The target is the Fe-S cluster assembly iron-binding protein IscA from Amycolatopsis azurea.

Target sequence: MFTITESAAEAINHLTTAQDVRARGGLRMTLNDLPEDGSALSVEVTAHPAPGDDVIDAAGTQVFLARETRVRLTDKFLDVRKDIDGHFTFLVATSR

Starting minibinder: EKKVSILVNVYVDKGGGAVVKLRFKDKNGEIIERKKFRVDIEDAKDKEEAFEKLIEVIYEYLREIKKELKADYIVAVADPEKDNGFSLYIKFIR

Modelled complex:
Amino acid sequence: MFTITESAAEAINHLTTAQDVRARGGLRMTLNDLPEDGSALSVEVTAHPAPGDDVIDAAGTQVFLARETRVRLTDKFLDVRKDIDGHFTFLVATSR
Amino acid sequence: EKKVSILVNVYVDKGGGAVVKLRFKDKNGEIIERKKFRVDIEDAKDKEEAFEKLIEVIYEYLREIKKELKADYIVAVADPEKDNGFSLYIKFIR
Repeated sequence: MFTITESAAEAINHLTTAQDVRARGGLRMTLNDLPEDGSALSVEVTAHPAPGDDVIDAAGTQVFLARETRVRLTDKFLDVRKDIDGHFTFLVATSR
Repeated sequence: EKKVSILVNVYVDKGGGAVVKLRFKDKNGEIIERKKFRVDIEDAKDKEEAFEKLIEVIYEYLREIKKELKADYIVAVADPEKDNGFSLYIKFIR
């Protein structure tokens, strides 16, 4: 199960509001295969999920997982680090 | 709107440091610049403190690029569960 902290949900809602997609938008997570460095997660703010995405509706926000991404995130949670300069660093971590 | 993205890979070495590799991508995803430097993390008490130090160093390095792009936000995702480091995929949003 992939879970979302309250802080991460608030950050997603901030970003979807700023991008004027709050009504149906969310944070879309994608796994990118890189030739020399293996795979890397990326995120983007989108107005809606793509066909085939897993939709997590939790904590008053939405996260969209591209199909292959869900397996990578099993038993992990999404958190966020914010700083005063408007940086949002999402973190994918294992529950202890 | 994203204009530039950066893929960062961090590798912890045996000498109390971490090597930071940055690949800068244009709007088409093409790599247009590479940078590499080492950060001393031997003073960090645990993985979380090391991670915070590395994030701070990386974002300080990117300060001027954020200004050049006139970006309102940096949005990134880190996966710190890699064996000997983590990846950080950075995007700029207006």

All structures and effects on binding described here are computational predictions, not measurements.

## Step 1: Y89N

The Y89N variant's predicted affinity for the target increases. In the starting design, Y89 on binder strand 5 rests against target L41 and S42. Asparagine keeps the S42 contact and hydrogen-bonds to the L41 backbone, while binder K91 gains a hydrogen bond to S42. A compact amide probably suits this exposed backbone better than an aromatic ring. Y89N is carried forward, and this variant becomes the reference for comparison.

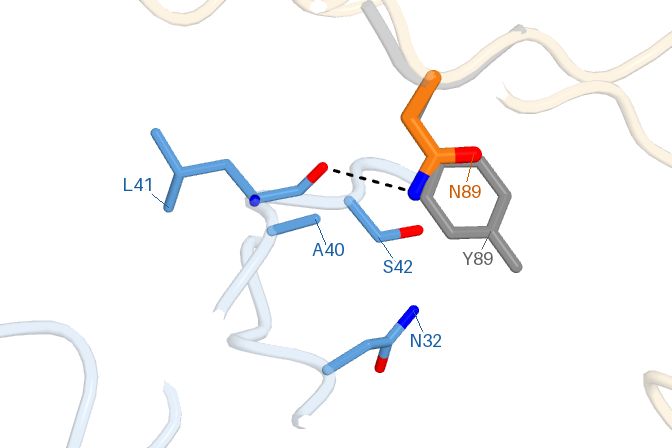
Y89N with target N32, A40, L41 and S42, showing the old side chain in gray, the new one in orange and target residues in blue. These views use one predicted model apiece and draw its polar contacts as dashes; the description keeps to bonds found in a majority of the models.

## Step 2: I74V

When I74V is applied, binding should weaken sharply. I74, on binder strand 4, pairs through its backbone with target G86 and F88 and leans on H87. Valine pairs with F88 and F90 instead and touches T89, suggesting that the strand slips along the target. Binder R23 loses its salt bridge to target E36, and binder I55 and E56 lose target R81. The reference is kept.

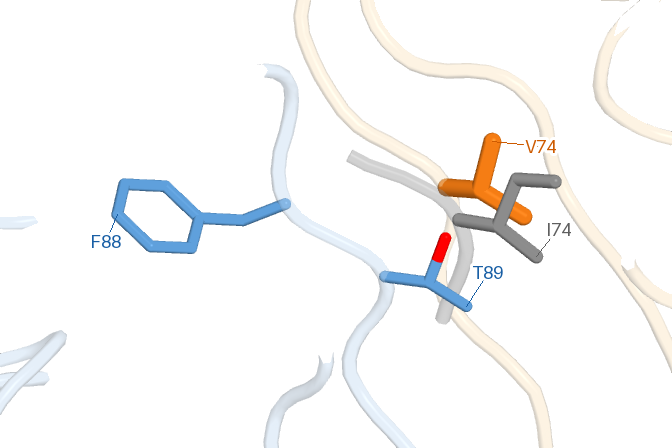
I74V with target F88 and T89, the old binder laid onto the new pose.

## Step 3: R23Q/L54A

Seemingly, the R23Q/L54A variant's predicted affinity is far lower than that of the reference. R23, on binder strand 2, forms salt bridges with target E36 and D37, whereas neutral glutamine offers only a hydrogen bond to D37. Position 54 in binder helix 1 makes no stable target contact as either residue. Binder I55 and K66 lose target R81 and H87, respectively, although binder R63 gains a salt bridge to target D85. Lost charge pairing or altered helix packing could be responsible.

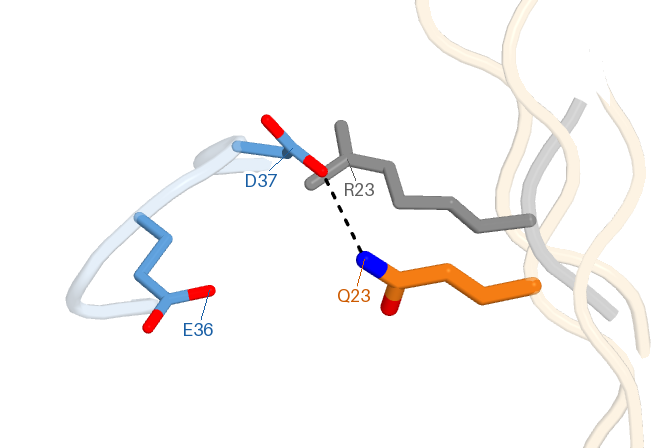
R23Q with target E36 and D37.

## Step 4: I55Q/A78W

Of the two, the reference and the I55Q/A78W variant, the better predicted binder is the reference, by a wide margin. I55 in binder helix 1 normally lies against target R81, and A78 on binder strand 4 pairs with the backbone of target F90. The variant cannot be placed reliably on the target. Tryptophan may crowd the paired strands, or glutamine may weaken the helix's nonpolar packing.

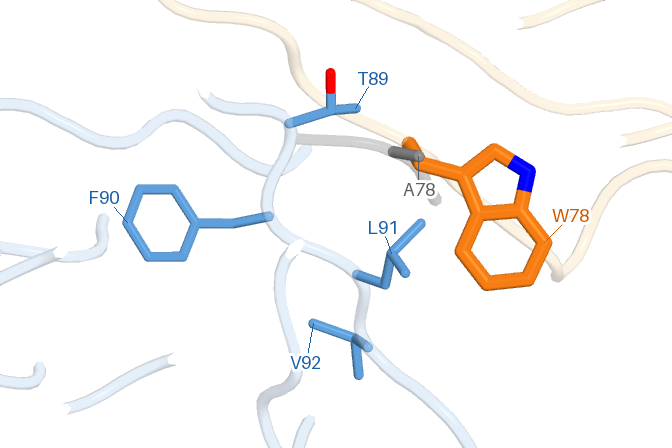
A78W with target T89, F90, L91 and V92, the variant laid onto the reference pose.

## Step 5: R23Q/A78L

Variant R23Q/A78L is predicted to be strongly affinity-lowering. Binder Q23 again trades salt bridges for a hydrogen bond to target D37. Binder L78 retains the backbone pairing with target F90 and reaches target L91, but binder F51 loses L91, and binder I55 and E56 lose target R81. Leucine may displace helix 1, although its effect cannot be separated from that of R23Q.

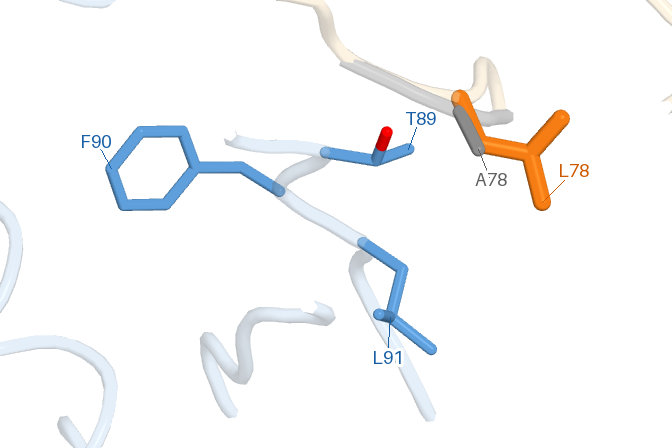
A78L with target T89, F90 and L91.

## Step 6: R23E/D79E

As long as R23E/D79E is included, the binder is expected to underperform the reference. Binder E23 has no persistent target contact, plausibly because the acidic E36 and D37 repel it. On binder strand 4, the longer E79 forms a salt bridge with target K76, whereas D79 pairs with target R72. The binder adopts a different pose, to which either substitution may contribute.

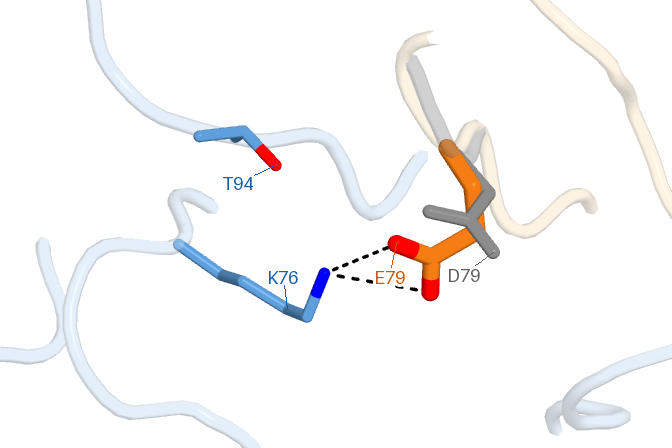
D79E with target K76 and T94, the old binder laid onto the new pose.

## Step 7: A78T/I93N

The A78T/I93N variant's predicted affinity decreases greatly. In the reference, binder A78 pairs with target F90, and I93 on binder strand 5 rests on target Q19. The variant yields no dependable binding arrangement. Branched threonine may fit poorly beside the target strand, or asparagine may remove useful nonpolar contact.

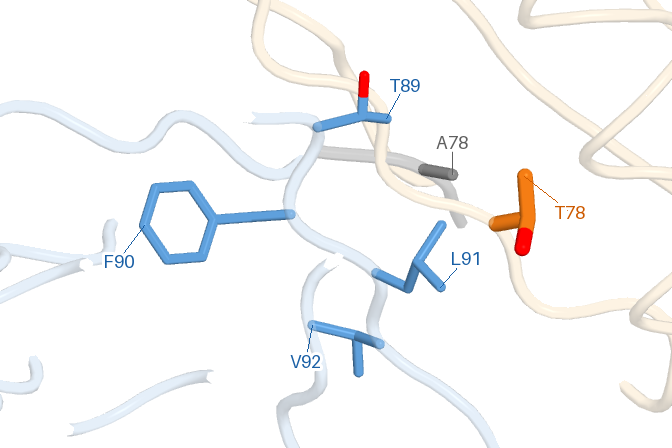
A78T with target T89, F90, L91 and V92.

## Step 8: E52K

When E52K is applied, binding should weaken drastically. E52 in binder helix 1 forms a salt bridge with target R81. Lysine makes no lasting target contact, and the binder sits differently. Replacing an attractive charge with a repulsive one likely unseats the helix.

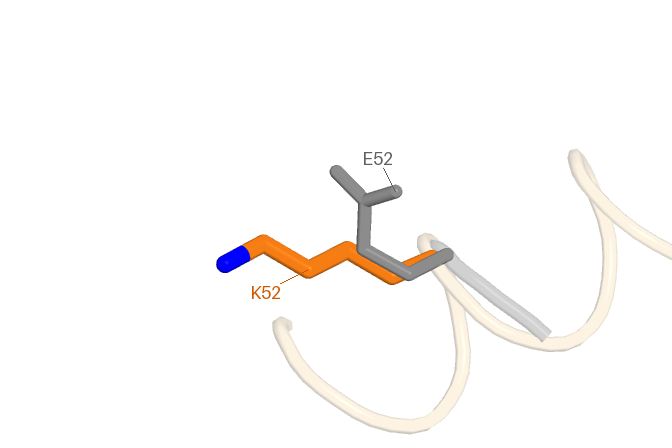
E52K, the old binder laid onto the new pose, with no target residue close enough to be drawn.

## Step 9: A78Q

Seemingly, the A78Q variant's computed affinity is much lower than the reference's. Glutamine preserves the backbone pairing with target F90 and touches target L91. Binder R63, A76 and P80 also gain contacts with target D85, T89 and V92, respectively, so the contacts do not explain the decline. This single substitution, together with the paired ones containing tryptophan, leucine or threonine, suggests that binder position 78 has little room beyond alanine.

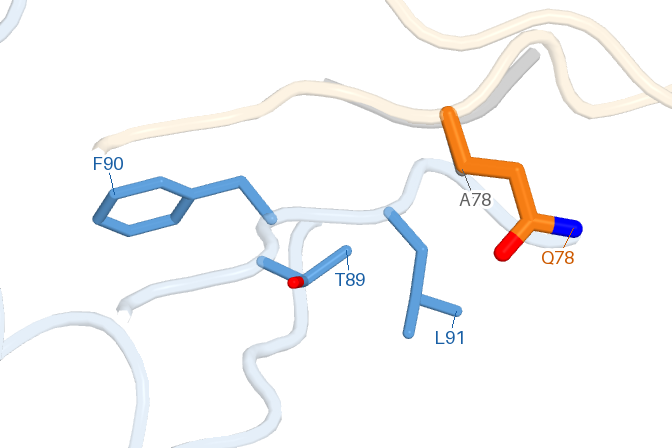
A78Q with target T89, F90 and L91.

## Step 10: K66L/I93Y

Between the reference and the K66L/I93Y variant, the reference is by far the better predicted binder. K66 in binder helix 1 hydrogen-bonds to target H87 and the D85 backbone, which a leucine side chain cannot do. Tyrosine adds bulk where binder I93 meets target Q19. The variant's placement is too uncertain to assign contacts, and either substitution could be the cause.

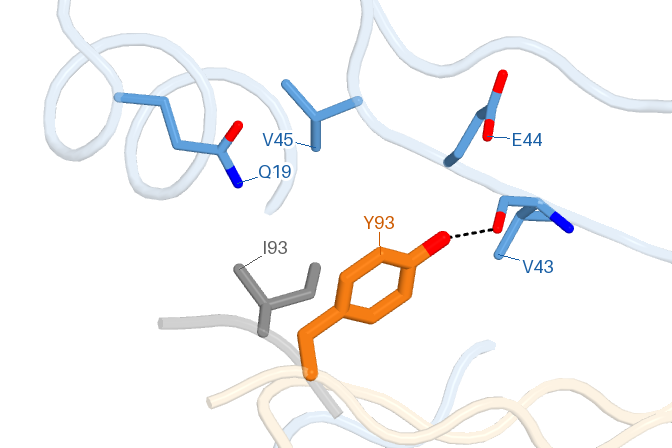
I93Y with target Q19, V43, E44 and V45.

## Step 11: E52Q

Variant E52Q is classed as strongly affinity-lowering in the prediction. Binder Q52 hydrogen-bonds to target R81 in place of the salt bridge, and the pose changes. Glutamine is close to glutamate in size, so this result and E52K together suggest that the negative charge itself matters.

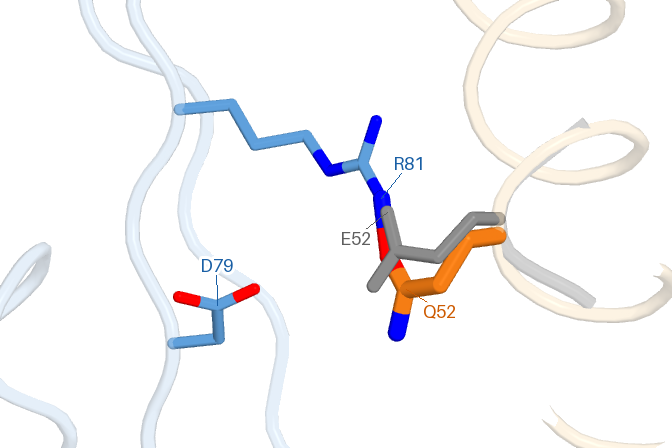
E52Q with target D79 and R81, the old binder laid onto the new pose.

## Step 12: Y73F/R94S

With Y73F/R94S included, the binder is expected to fall far short of the reference. Y73 on binder strand 4 nestles against target H14, L15, A18, G86 and F88. In the variant's altered pose, F73 meets target V43 and F90 instead. At the binder's C terminus, R94 makes a backbone hydrogen bond to target Q19, while S94 has no regular partner. The tyrosine hydroxyl may help position the strand, but this pair does not isolate it.

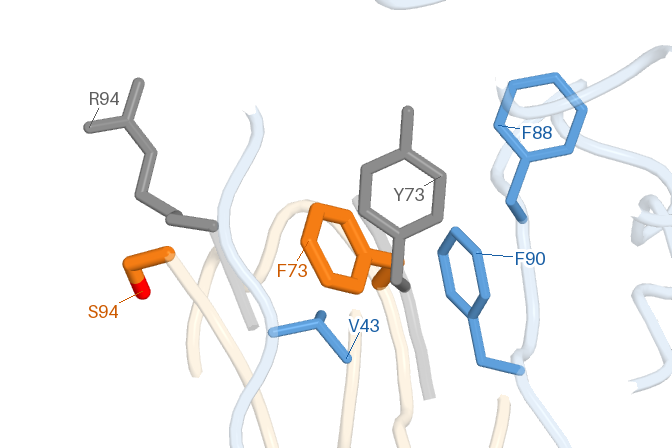
Y73F/R94S with target V43, F88 and F90, the old binder laid onto the new pose.

## Step 13: V77Y/D79N

The V77Y/D79N variant's modelled affinity decreases. V77 on binder strand 4 fits against target L41, S42, V43 and F90. The binder repositions, bringing Y77 against target L31, S39, A40, L41, K76 and V92. Binder N79 touches target G38 and hydrogen-bonds to the S39 backbone, giving up the salt bridge to target R72. Added bulk, lost charge or both may drive the move.

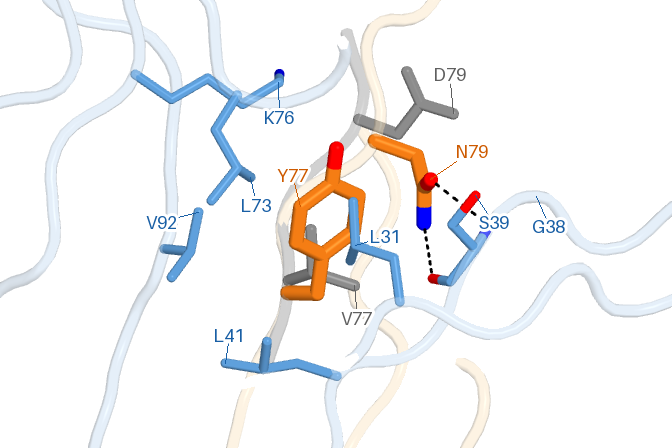
V77Y/D79N with target L31, G38, S39, L41, L73, K76 and V92, the old binder laid onto the new pose.

## Step 14: V77I

When V77I is applied, binding should weaken. Binder I77 keeps target L41 but exchanges S42, V43 and F90 for A40 and V92. Binder I74 loses its backbone bond to target G86, and binder I55 and E56 lose target R81. As with tyrosine, the site appears to accommodate a larger residue poorly, here even one extra carbon.

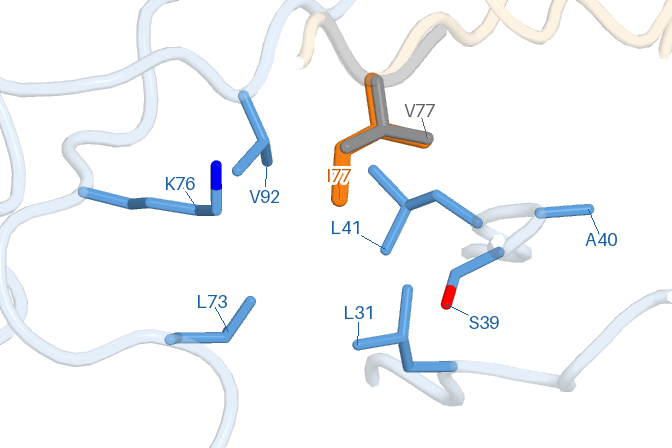
V77I with target L31, S39, A40, L41, L73, K76 and V92, the old binder laid onto the new pose.

## Step 15: I31E/L88A

Seemingly, the I31E/L88A variant's predicted affinity is far below the reference's. I31, in a binder loop, has no consistent target contact, and L88 on binder strand 5 only grazes target T89. Even so, the variant has no well-defined position on the target. Direct contacts do not explain this, and losing these hydrophobic side chains may disturb the binder's own fold.

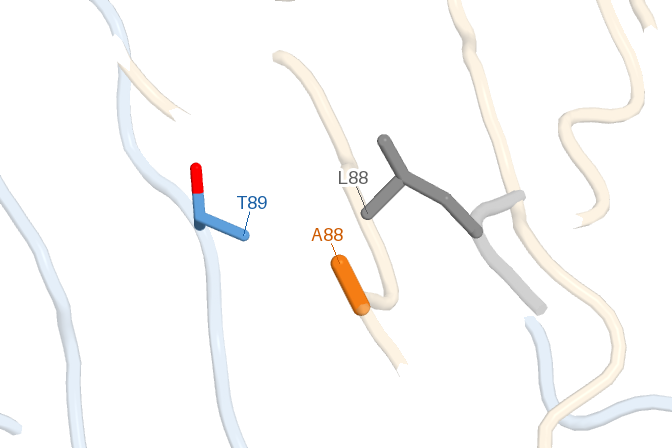
L88A with target T89, the variant laid onto the reference pose.

## Step 16: D72K/I93L

Of the two, the reference and the D72K/I93L variant, the better predicted binder is the variant. Position 72 on binder strand 4 only brushes target D85 and G86 as either residue, although lysine may suit the nearby acid better. Binder L93 keeps the Q19 contact made by isoleucine and also reaches target V45. Binder K91 gains a salt bridge to target E44, and binder E81 a hydrogen bond to the target T94 backbone, while binder K66 stops packing against target H87. Neither substitution can be credited alone, and both are carried forward.

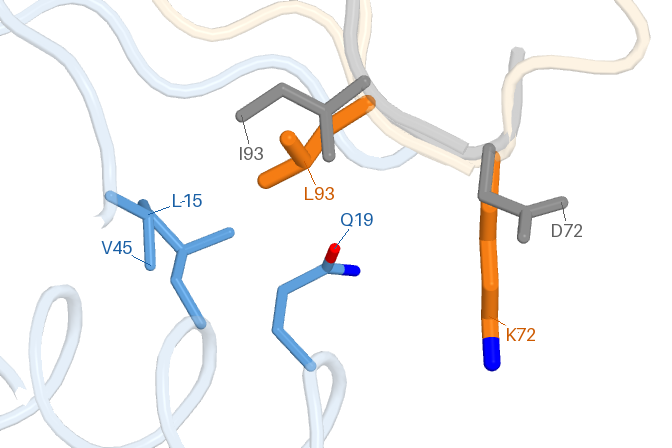
D72K/I93L with target L15, Q19 and V45.

## Final design and target preferences

The best design is D72K/Y89N/I93L, which is predicted to bind far better than the starting design, with a confidently modelled interface.

Final sequence: EKKVSILVNVYVDKGGGAVVKLRFKDKNGEIIERKKFRVDIEDAKDKEEAFEKLIEVIYEYLREIKKELKAKYIVAVADPEKDNGFSLNIKFLR

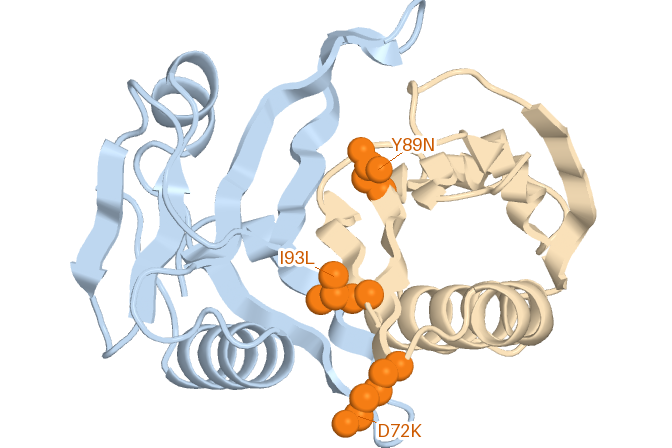
The final complex, with the target in pale blue, the binder in pale orange and side chains that differ from the start as orange spheres.

The predictions favor a binder strand held in register with target G86, F88 and F90 through the backbones of binder I74, A76 and A78. Its side chains need a close fit: isoleucine at 74, valine at 77 against target L41, V43 and F90, and alanine at 78. The favored design also keeps Y73 against the target helix bearing H14, L15 and A18.

Around this strand, the predictions favor complementary charge, most clearly an acid at binder position 52 facing target R81. Binder R23 opposite target D37, D79 opposite target R72 and K66 near target D85 and H87 are also retained, though they were changed only in combinations. On strand 5, a small amide at 89 suits the target L41 backbone, and leucine at 93, tested together with K72, reaches target Q19 and V45.

The predictions disfavor enlarging binder positions 77 or 78, shortening 74, and neutralizing or reversing the charge at 52. They also suggest caution in removing hydrophobic residues that hardly meet the target, since these may support the binder's fold.